The surface this binder covers is made of pieces that lie far apart in the target's sequence. A stretch near the start of the chain supplies a strand, a loop and the beginning of a helix, a later strand adds a nonpolar edge, and a helix close to the end offers nonpolar and acidic side chains side by side. The target is a type II toxin-antitoxin system toxin of the RelE/ParE family, from Lactobacillales; toxins of this kind are normally held in check by a partner antitoxin. The binder is a nanobody, a single antibody domain that makes contact mainly through three loops, CDR1, CDR2 and CDR3. Every structure and every change in binding described here comes from a computational model that scores predicted interfaces, and nothing has been measured.

Target sequence: MTSNEEKNLTFLYPPAFDKEWKKCGLTQSDKEEMESLLSHFNQQENHIGRPYLGDTIQKTGGAIKLRFSPESSKKGKSGSYRIIYFIALENTYAFLDVYPKSAKESLTDRDKKEIKQFITDFKKITKKGAN

Starting nanobody sequence: QVKLEESGGGSVQTGGSLRLTCAASGRTRYLLAMGWFRQAPGKEREFVSGIELSSGSAGYADSVKGRFTISRDNAKNTVDLQMNSLKPEDTAIYYCAASITLYNLSSASMYEYWGQGTQVTVSS

Predicted complex (target, then binder):
């Protein structure tokens, strides 16, 4: 018997994100670790303000930057990554980009505009995030 | 914007084969699915086939199951529709479509981006 508030998170990975994930040297085990971090935070923070992990990126319409240091990186020289994602619907996490900390300090205005257009389009097509 | 360009349409006799290709260009970074729809004169546009780009999981309309096969090549941002055992009833304009969601991919309303279409004509 499931509870009336059993939350199943949906993670959407465009092939371009998976390509960048692989380019970063990140594995499926690292991806599962990231999913666990997001799931754990979501369950513990549902009653407080903005229950998401990371920092909102201005001028994107709601994209979030997560600082990610997987256990596998303890043995490497690159210790930290940035993951760009968006929470579209209840329980839906859409992943937009991933890169090592050393590759970018911040997103460009062009990146932010492109992400904003995506988020706008996503909300229109799903009819759940409008406004 | 995402631009979709179909190719491979044409005329073929009943029982023949055609292979359609759809190439996506532009802001393809966030695409999650692609599919094919078709519209015959005097009829409503109907779902033919769709594919989830990450998993390769594919779906088909009942009228084409066993005859059509959809496949994708993420390195090239293309999707192919191999159409075998063609029938006159398959005559239509075939449209490629792309989605940034995985929600109800047999519904045309879930596709944000559309190609201009390619004619397929199957003669008796």
């Amino acid at each position: 018997m499931t509870s009336n508030e059993e939350k199943n998170l949906t993670f959407l990975y465009p092939p371009a994100f998976d390509k960048e994930w692989k380019k970063c040297g990140l594995t499926q085990s690292d991806k599962e670790e990231m999913e666990s971090l997001l799931s754990h935070f979501n369950q513990q923070e549902n009653h407080i303000g903005r229950p998401y992990l990371g920092d909102t990126i201005q001028k994107t319409g709601g994209a979030i930057k997560l600082r990610f240091s997987p256990e596998s990186s303890k043995k490497g020289k690159s210790g930290s990554y940035r993951i760009i994602y968006f929470i579209a619907l209840e329980n839906t996490y859409a992943f937009l980009d991933v890169y090592p900390k050393s590759a970018k300090e911040s997103l460009t205005d062009r990146d932010k505009k492109e992400i904003k257009q995506f988020i706008t389009d996503f909300k229109k097509i799903t009819k759940k995030g409008a406004n | 914007q995402v631009k979709l360009e179909e190719s491979g349409g044409g005329s073929v006799q009943t029982g023949g084969s055609l292979r359609l290709t759809c190439a996506a260009s532009g802001r393809t970074r966030y695409l999650l699915a692609m599919g094919w729809f078709r519209q015959a004169p005097g009829k409503e546009r109907e779902f033919v086939s769709g594919i989830e780009l990450s998993s390769g999981s594919a779906g088909y309309a009942d009228s084409v199951k066993g005859r059509f096969t959809i496949s994708r090549d993420n390195a090239k941002n293309t999707v192919d529709l191999q159409m075998n055992s063609l029938k006159p009833e398959d005559t239509a304009i075939y449209y490629c479509a792309a989605s940034i969601t995985l929600y109800n991919l047999s519904s045309a309303s879930m596709y944000e981006y559309w190609g201009q279409g390619t004619q397929v004509t199957v003669s008796s």

Residues are numbered sequentially along each chain shown, so the nanobody numbers may differ from standard antibody schemes.

In the starting model, the nanobody's CDR1 covers the middle of the site. Its R27 lies against the target's E114, R29 pairs with D97 and also contacts A16 and the backbone of L96, Y30 rests on L96 and F118, and L32 meets L12 and P14. From CDR2, L53 touches P15 and S54 hydrogen-bonds to D18, while the framework residue N74 also reaches P15. CDR3 lies along the late helix: I100 contacts F118, D121, F122 and I125, T101 contacts F122 and I125, and M110 contacts I125. L102 reaches back to L12, Y113 hydrogen-bonds to D121, and E112 sits near that same acidic residue. Each step below tests swaps on the running best, which at first is this starting design.

## Step 1: R29N/Y30R

This pair of CDR1 swaps is predicted to be severely harmful, and the running best stays as it is. In the running best, R29 forms a salt bridge with the target's D97 and a hydrogen bond to the backbone of L96, while Y30 covers L96 and F118. The model cannot place the variant reliably, so its new contacts are unknown. A likely reason is that N29 has no charge to offer D97 and R30 brings charge to a nonpolar patch, though the pair cannot be split into separate effects.

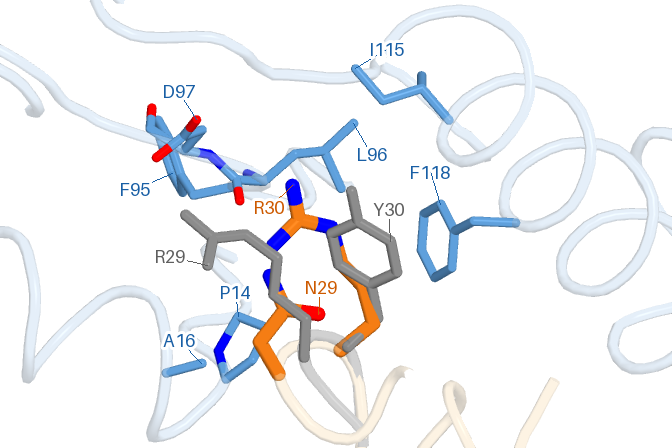
Close-up of R29N/Y30R laid onto the earlier pose, with the old side chains in gray, the new ones in orange and target residues including A16, L96, D97 and F118 in blue. Dashes in these pictures mark polar contacts in a single prediction; the description keeps to bonds found in a majority of the models.

## Step 2: Y30V/Y113H

Far inferior by the score, this pair is dropped. Y30 in CDR1 is again the residue over the target's L96 and F118, and Y113, late in CDR3, hydrogen-bonds to D121. Neither new side chain gets a dependable position in the model. V30 is still nonpolar but smaller and without an aromatic ring, so lost contact area is a plausible cause; what H113 contributes is unclear.

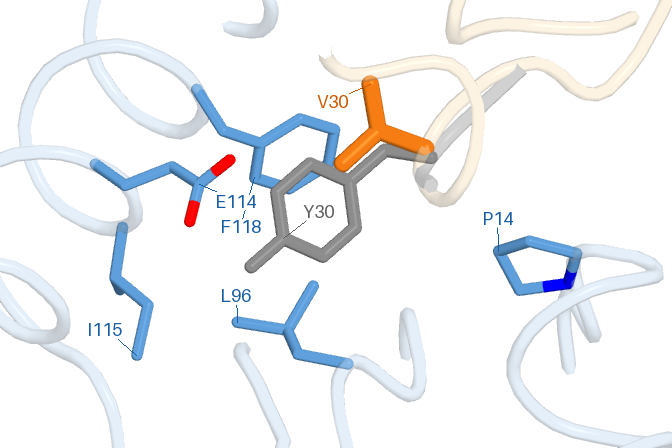
Close-up of Y30V laid onto the earlier pose, with the target's L96, E114, I115 and F118 among the residues drawn.

## Step 3: Y103D/S109E

These two CDR3 swaps are predicted to be harmless, with no real change either way, and the running best is kept. Y103 has no lasting contact with the target, and neither does D103. S109 only grazes I125; E109 does the same and comes near K128 as well. With so little contact before or after, a flat result is what one would expect.

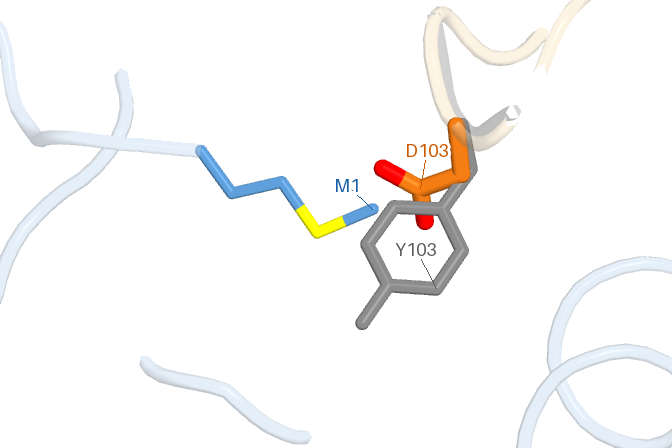
Close-up of Y103D, with the target's M1 drawn.

## Step 4: L31I/S54R

The combination is expected to hurt, so neither swap is carried forward. L31, in CDR1, makes only slight contact with the target's P14 and P15, and I31 does likewise. The larger rearrangement is in CDR2: S54 hydrogen-bonds to D18, whereas R54 forms a salt bridge with D18 and lies against Y13, but also comes close to K31 of the target. Repulsion between those two positive charges may offset the new salt bridge.

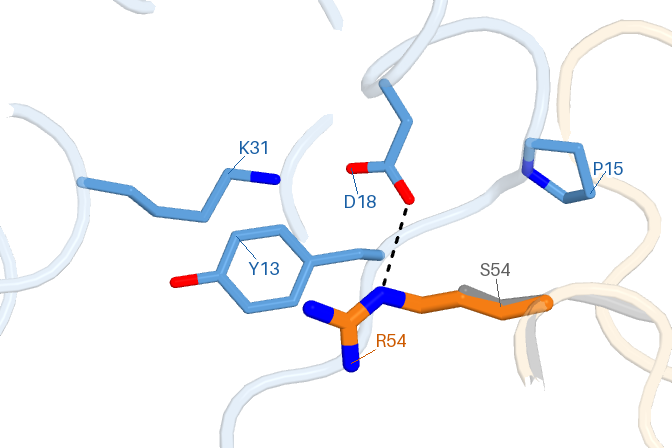
Close-up of S54R, with the target's Y13, P15, D18 and K31 drawn.

## Step 5: L31I/I100V

By the score this pair is inferior, and the running best is unchanged. I31 keeps the light touch on the target's P14 and P15 that L31 had. In CDR3, V100 still meets F118, D121 and F122 but no longer reaches I125. Elsewhere, the binder's R27 gains a salt bridge with D121, which does not rescue the design. The smaller V100 probably offers less nonpolar surface to the helix, although L31I may also play a part.

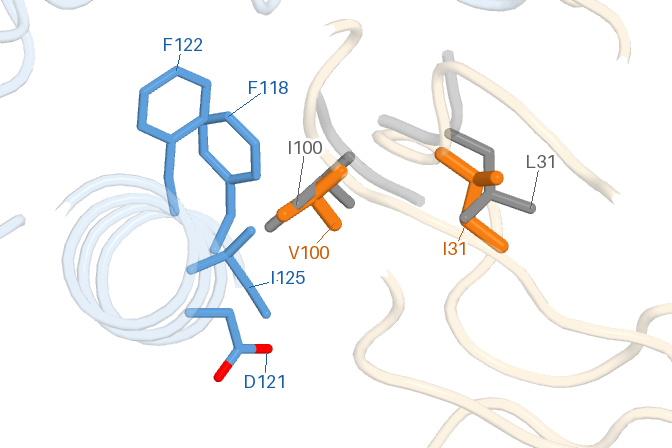
Close-up of L31I/I100V, with the target's F118, D121, F122 and I125 drawn.

## Step 6: Y30D

Tested alone, this CDR1 swap is predicted to be very harmful, and it is not kept. It replaces the aromatic ring over the target's L96 and F118 with a small, negatively charged side chain, for which the model finds no reliable placement. A charge is a poor match for two nonpolar neighbors, which probably explains much of the drop. Because nothing else changes, the loss belongs to this position.

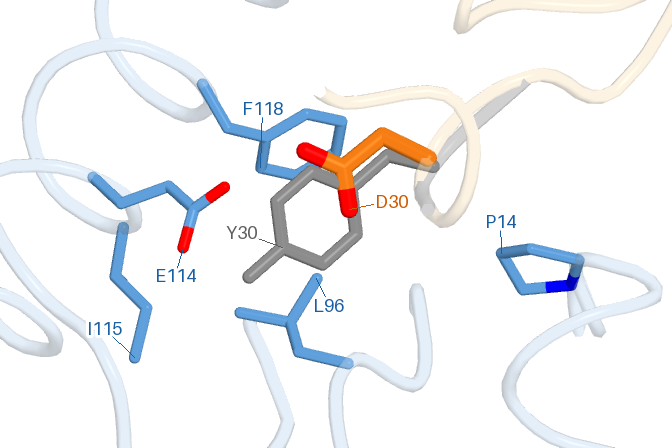
Close-up of Y30D laid onto the earlier pose, with the target's L96, E114, I115 and F118 among the residues drawn.

## Step 7: L102F/Y111R

This CDR3 pair is expected to hurt, and the running best stands. F102 holds on to the contact with the target's L12 that L102 makes. Y111 brushes I125, while R111 has no lasting contact. In CDR2, the unchanged S54 trades its hydrogen bond to D18 for one to the backbone of Y13. Arginine's charge may suit the area near I125 poorly, but these modest shifts do not fully account for the result.

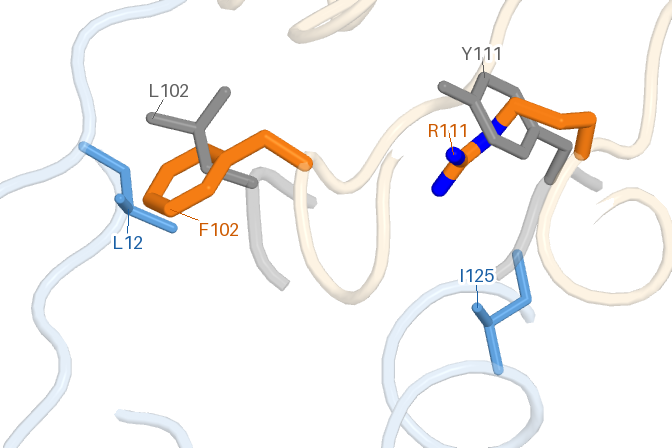
Close-up of L102F/Y111R, with the target's L12 and I125 drawn.

## Step 8: Y30N/E112P

Here the prediction is strongly unfavorable, and both swaps are discarded. Y30 holds its usual place in CDR1 against the target's L96 and F118; E112, in CDR3, lies near D121, which carries the same negative charge. Neither replacement is positioned with confidence. N30 is polar and lacks the aromatic ring, a probable source of trouble in line with the other swaps at this position, but the effect of P112 cannot be separated out.

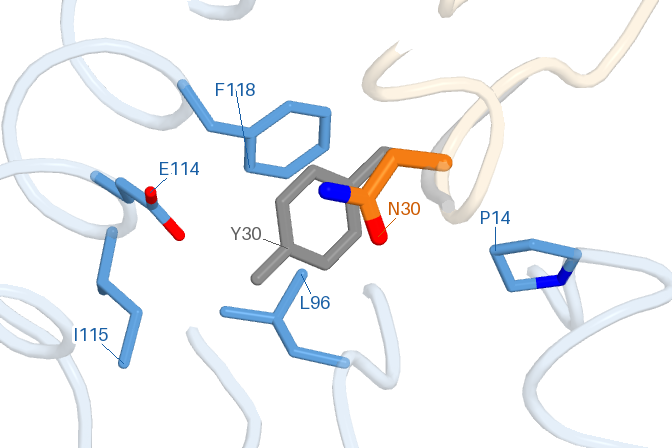
Close-up of Y30N, with the target's L96, E114, I115 and F118 among the residues drawn.

## Step 9: Y103K/Y111W

This CDR3 pair is predicted to be helpful, and both swaps pass into the new running best. Y103 had no lasting partner, but K103 forms a salt bridge with the target's E90. W111 still only skims I125, as Y111 did. Around them, R27 gains a salt bridge with D121, E112 now lies against D121, and M110 gives up its contact with I125. The new pairings of opposite charges are a reasonable explanation, with W111's share left open.

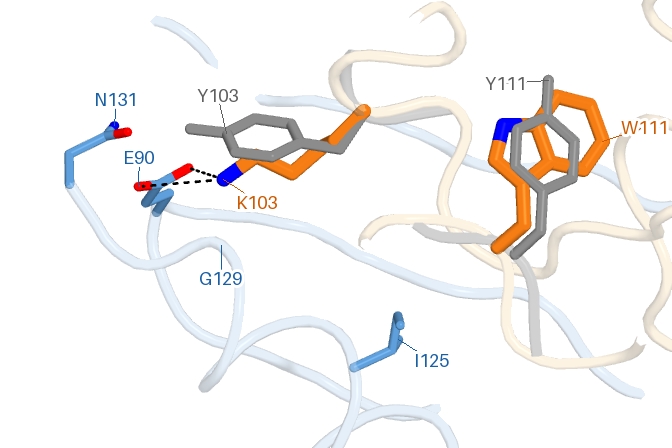
Close-up of Y103K/Y111W, with the target's E90, I125, G129 and N131 drawn.

## Step 10: R27E/L32K

Both swaps are in CDR1, and together they are far inferior by the score, so the running best does not move. R27 now contacts the target's E114 and Q117 and forms a salt bridge with D121, while L32 meets L12 and P14. The model has no trustworthy pose for either replacement. E27 would set a negative charge among acidic residues, and K32 would bring a charge to nonpolar ones; either could be costly, and the test does not say which matters more.

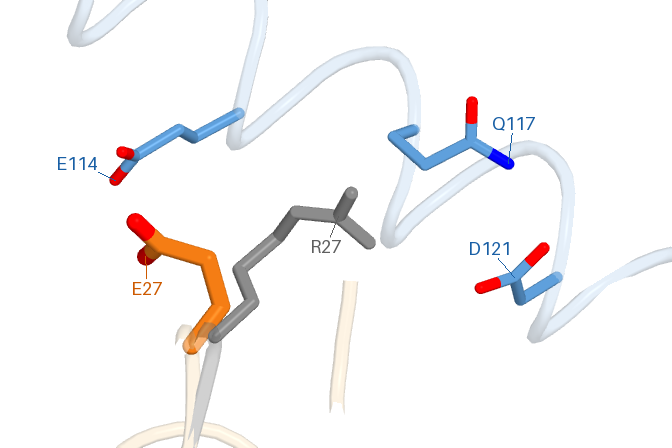
Close-up of R27E laid onto the earlier pose, with the target's E114, Q117 and D121 drawn.

## Step 11: S54N/S106T

The pair is expected to help, and it becomes part of the running best. In CDR2, S54 has a single hydrogen bond to the target's D18. N54 keeps that bond, adds another to the backbone of Y13 and also contacts P15. S106, in CDR3, has no lasting contact, nor does T106. The larger polar side chain at 54 is the likelier source of the gain, though the two swaps were not tested apart.

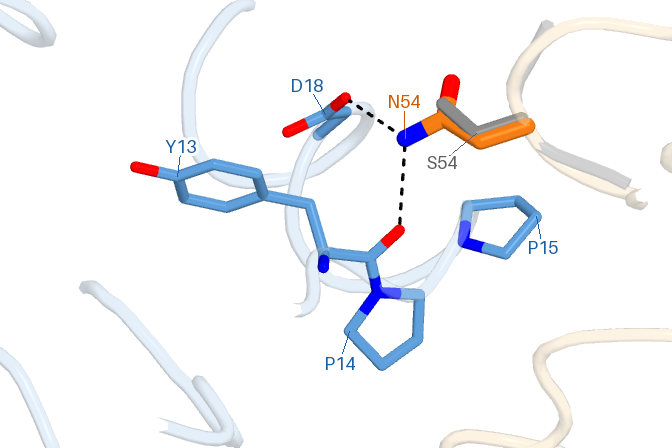
Close-up of S54N, with the target's Y13, P14, P15 and D18 drawn.

## Step 12: R27V/L53T

A large loss is predicted for this pair, and the running best remains. R27 in CDR1 serves the target's E114, Q117 and D121; L53 in CDR2 lies against P15. The variant's pose is too uncertain to read. V27 cannot keep a salt bridge with D121, and T53 is less nonpolar beside P15, so either change could contribute.

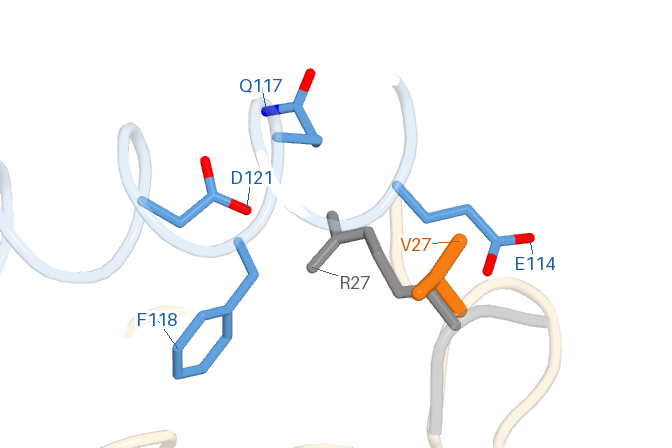
Close-up of R27V, with the target's E114, Q117, F118 and D121 drawn.

## Step 13: E112A

This single CDR3 swap is superior by the score and is carried forward. E112 lies against the target's D121 despite their matching negative charges. A112 contacts I125 instead, while I100 lets go of I125. Removing the repulsion between the two acids is the simplest explanation, and here no second swap shares the credit.

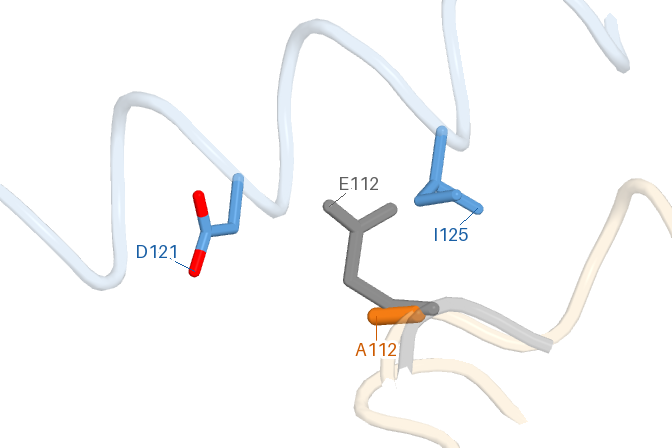
Close-up of E112A, with the target's D121 and I125 drawn.

## Step 14: I100A

Trimming this CDR3 side chain is predicted to be badly harmful, and the swap is rejected. I100 contacts the target's F118, D121 and F122, but A100 keeps only F118. The neighboring T101 also loses its contact with F122. The shorter side chain probably leaves too little nonpolar surface against the helix, and since the swap is made alone, the loss traces to position 100.

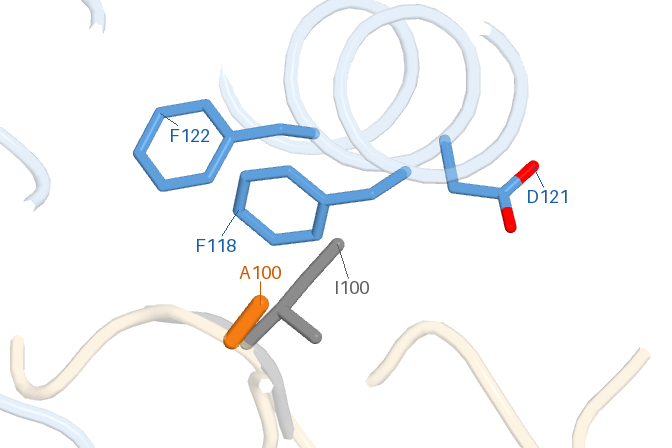
Close-up of I100A, with the target's F118, D121 and F122 drawn.

## Step 15: L31Q/I100R

This pair is also expected to hurt badly, and the running best is retained. L31 touches the target's P14 and P15 only lightly, whereas I100 is the residue set against F118, D121 and F122. Neither Q31 nor R100 receives a confident placement. Although R100 could in principle attract D121, its charge is a poor fit for the two phenylalanines, which may outweigh that; L31Q's part is unknown.

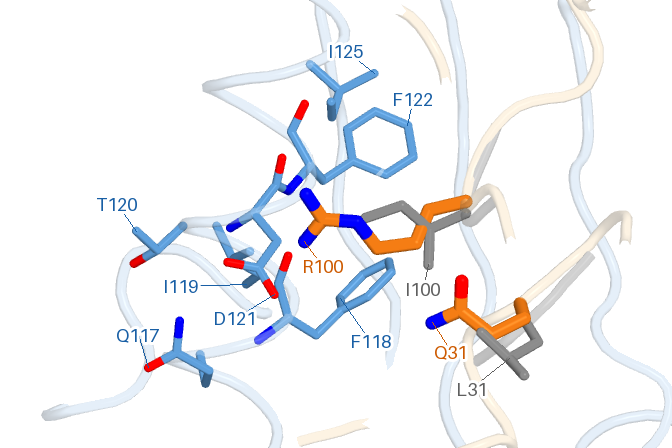
Close-up of I100R/L31Q laid onto the earlier pose, with the target's F118, D121, F122 and I125 among the residues drawn.

## The overall best

The best design is the one reached with E112A. It carries Y103K, Y111W, S54N, S106T and E112A, and is predicted to be far superior to the starting nanobody, with a confidently modelled interface.

Final nanobody sequence: QVKLEESGGGSVQTGGSLRLTCAASGRTRYLLAMGWFRQAPGKEREFVSGIELNSGSAGYADSVKGRFTISRDNAKNTVDLQMNSLKPEDTAIYYCAASITLKNLTSASMWAYWGQGTQVTVSS

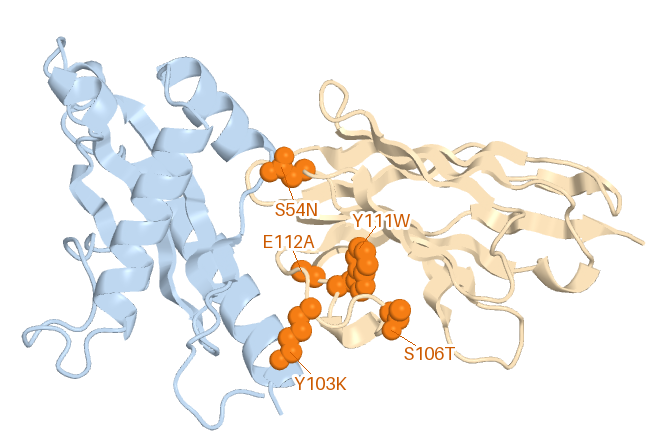
The whole final complex, with the target in pale blue, the nanobody in pale orange and the side chains that differ from the start shown as orange spheres.

## What this target wants from a binder

The predictions favor a nonpolar core with well-placed charges around it. At position 30, an aromatic tyrosine suits the target's L96 and F118: D30 fails badly by itself, and R, V and N fare no better in pairs. At position 100, isoleucine suits the late helix around F118 and F122. Alanine alone is far worse, while valine and arginine also lose ground in company with other swaps. L32 beside L12 and P14, and L53 beside P15, appear to want nonpolar side chains too, but each was tested only within a pair.

Around that core, the target's acidic residues favor positive or neutral partners. R27 serves E114 and D121, R29 serves D97, and K103 reaches E90, although no single swap isolates any of these. Position 112 gives cleaner evidence: a small neutral alanine is predicted to be better than a glutamate facing D121. At position 54, asparagine looks well matched to D18 and the backbone of Y13, whereas arginine comes close to K31; both results come from pairs.

The things to avoid, then, are charge or lost bulk at positions 30 and 100, negative charge near E114 and D121, and positive charge near K31. Positions with little contact, such as 109, seem more tolerant. Position 103 shows that such a site can still be useful when a new side chain finds a partner of opposite charge.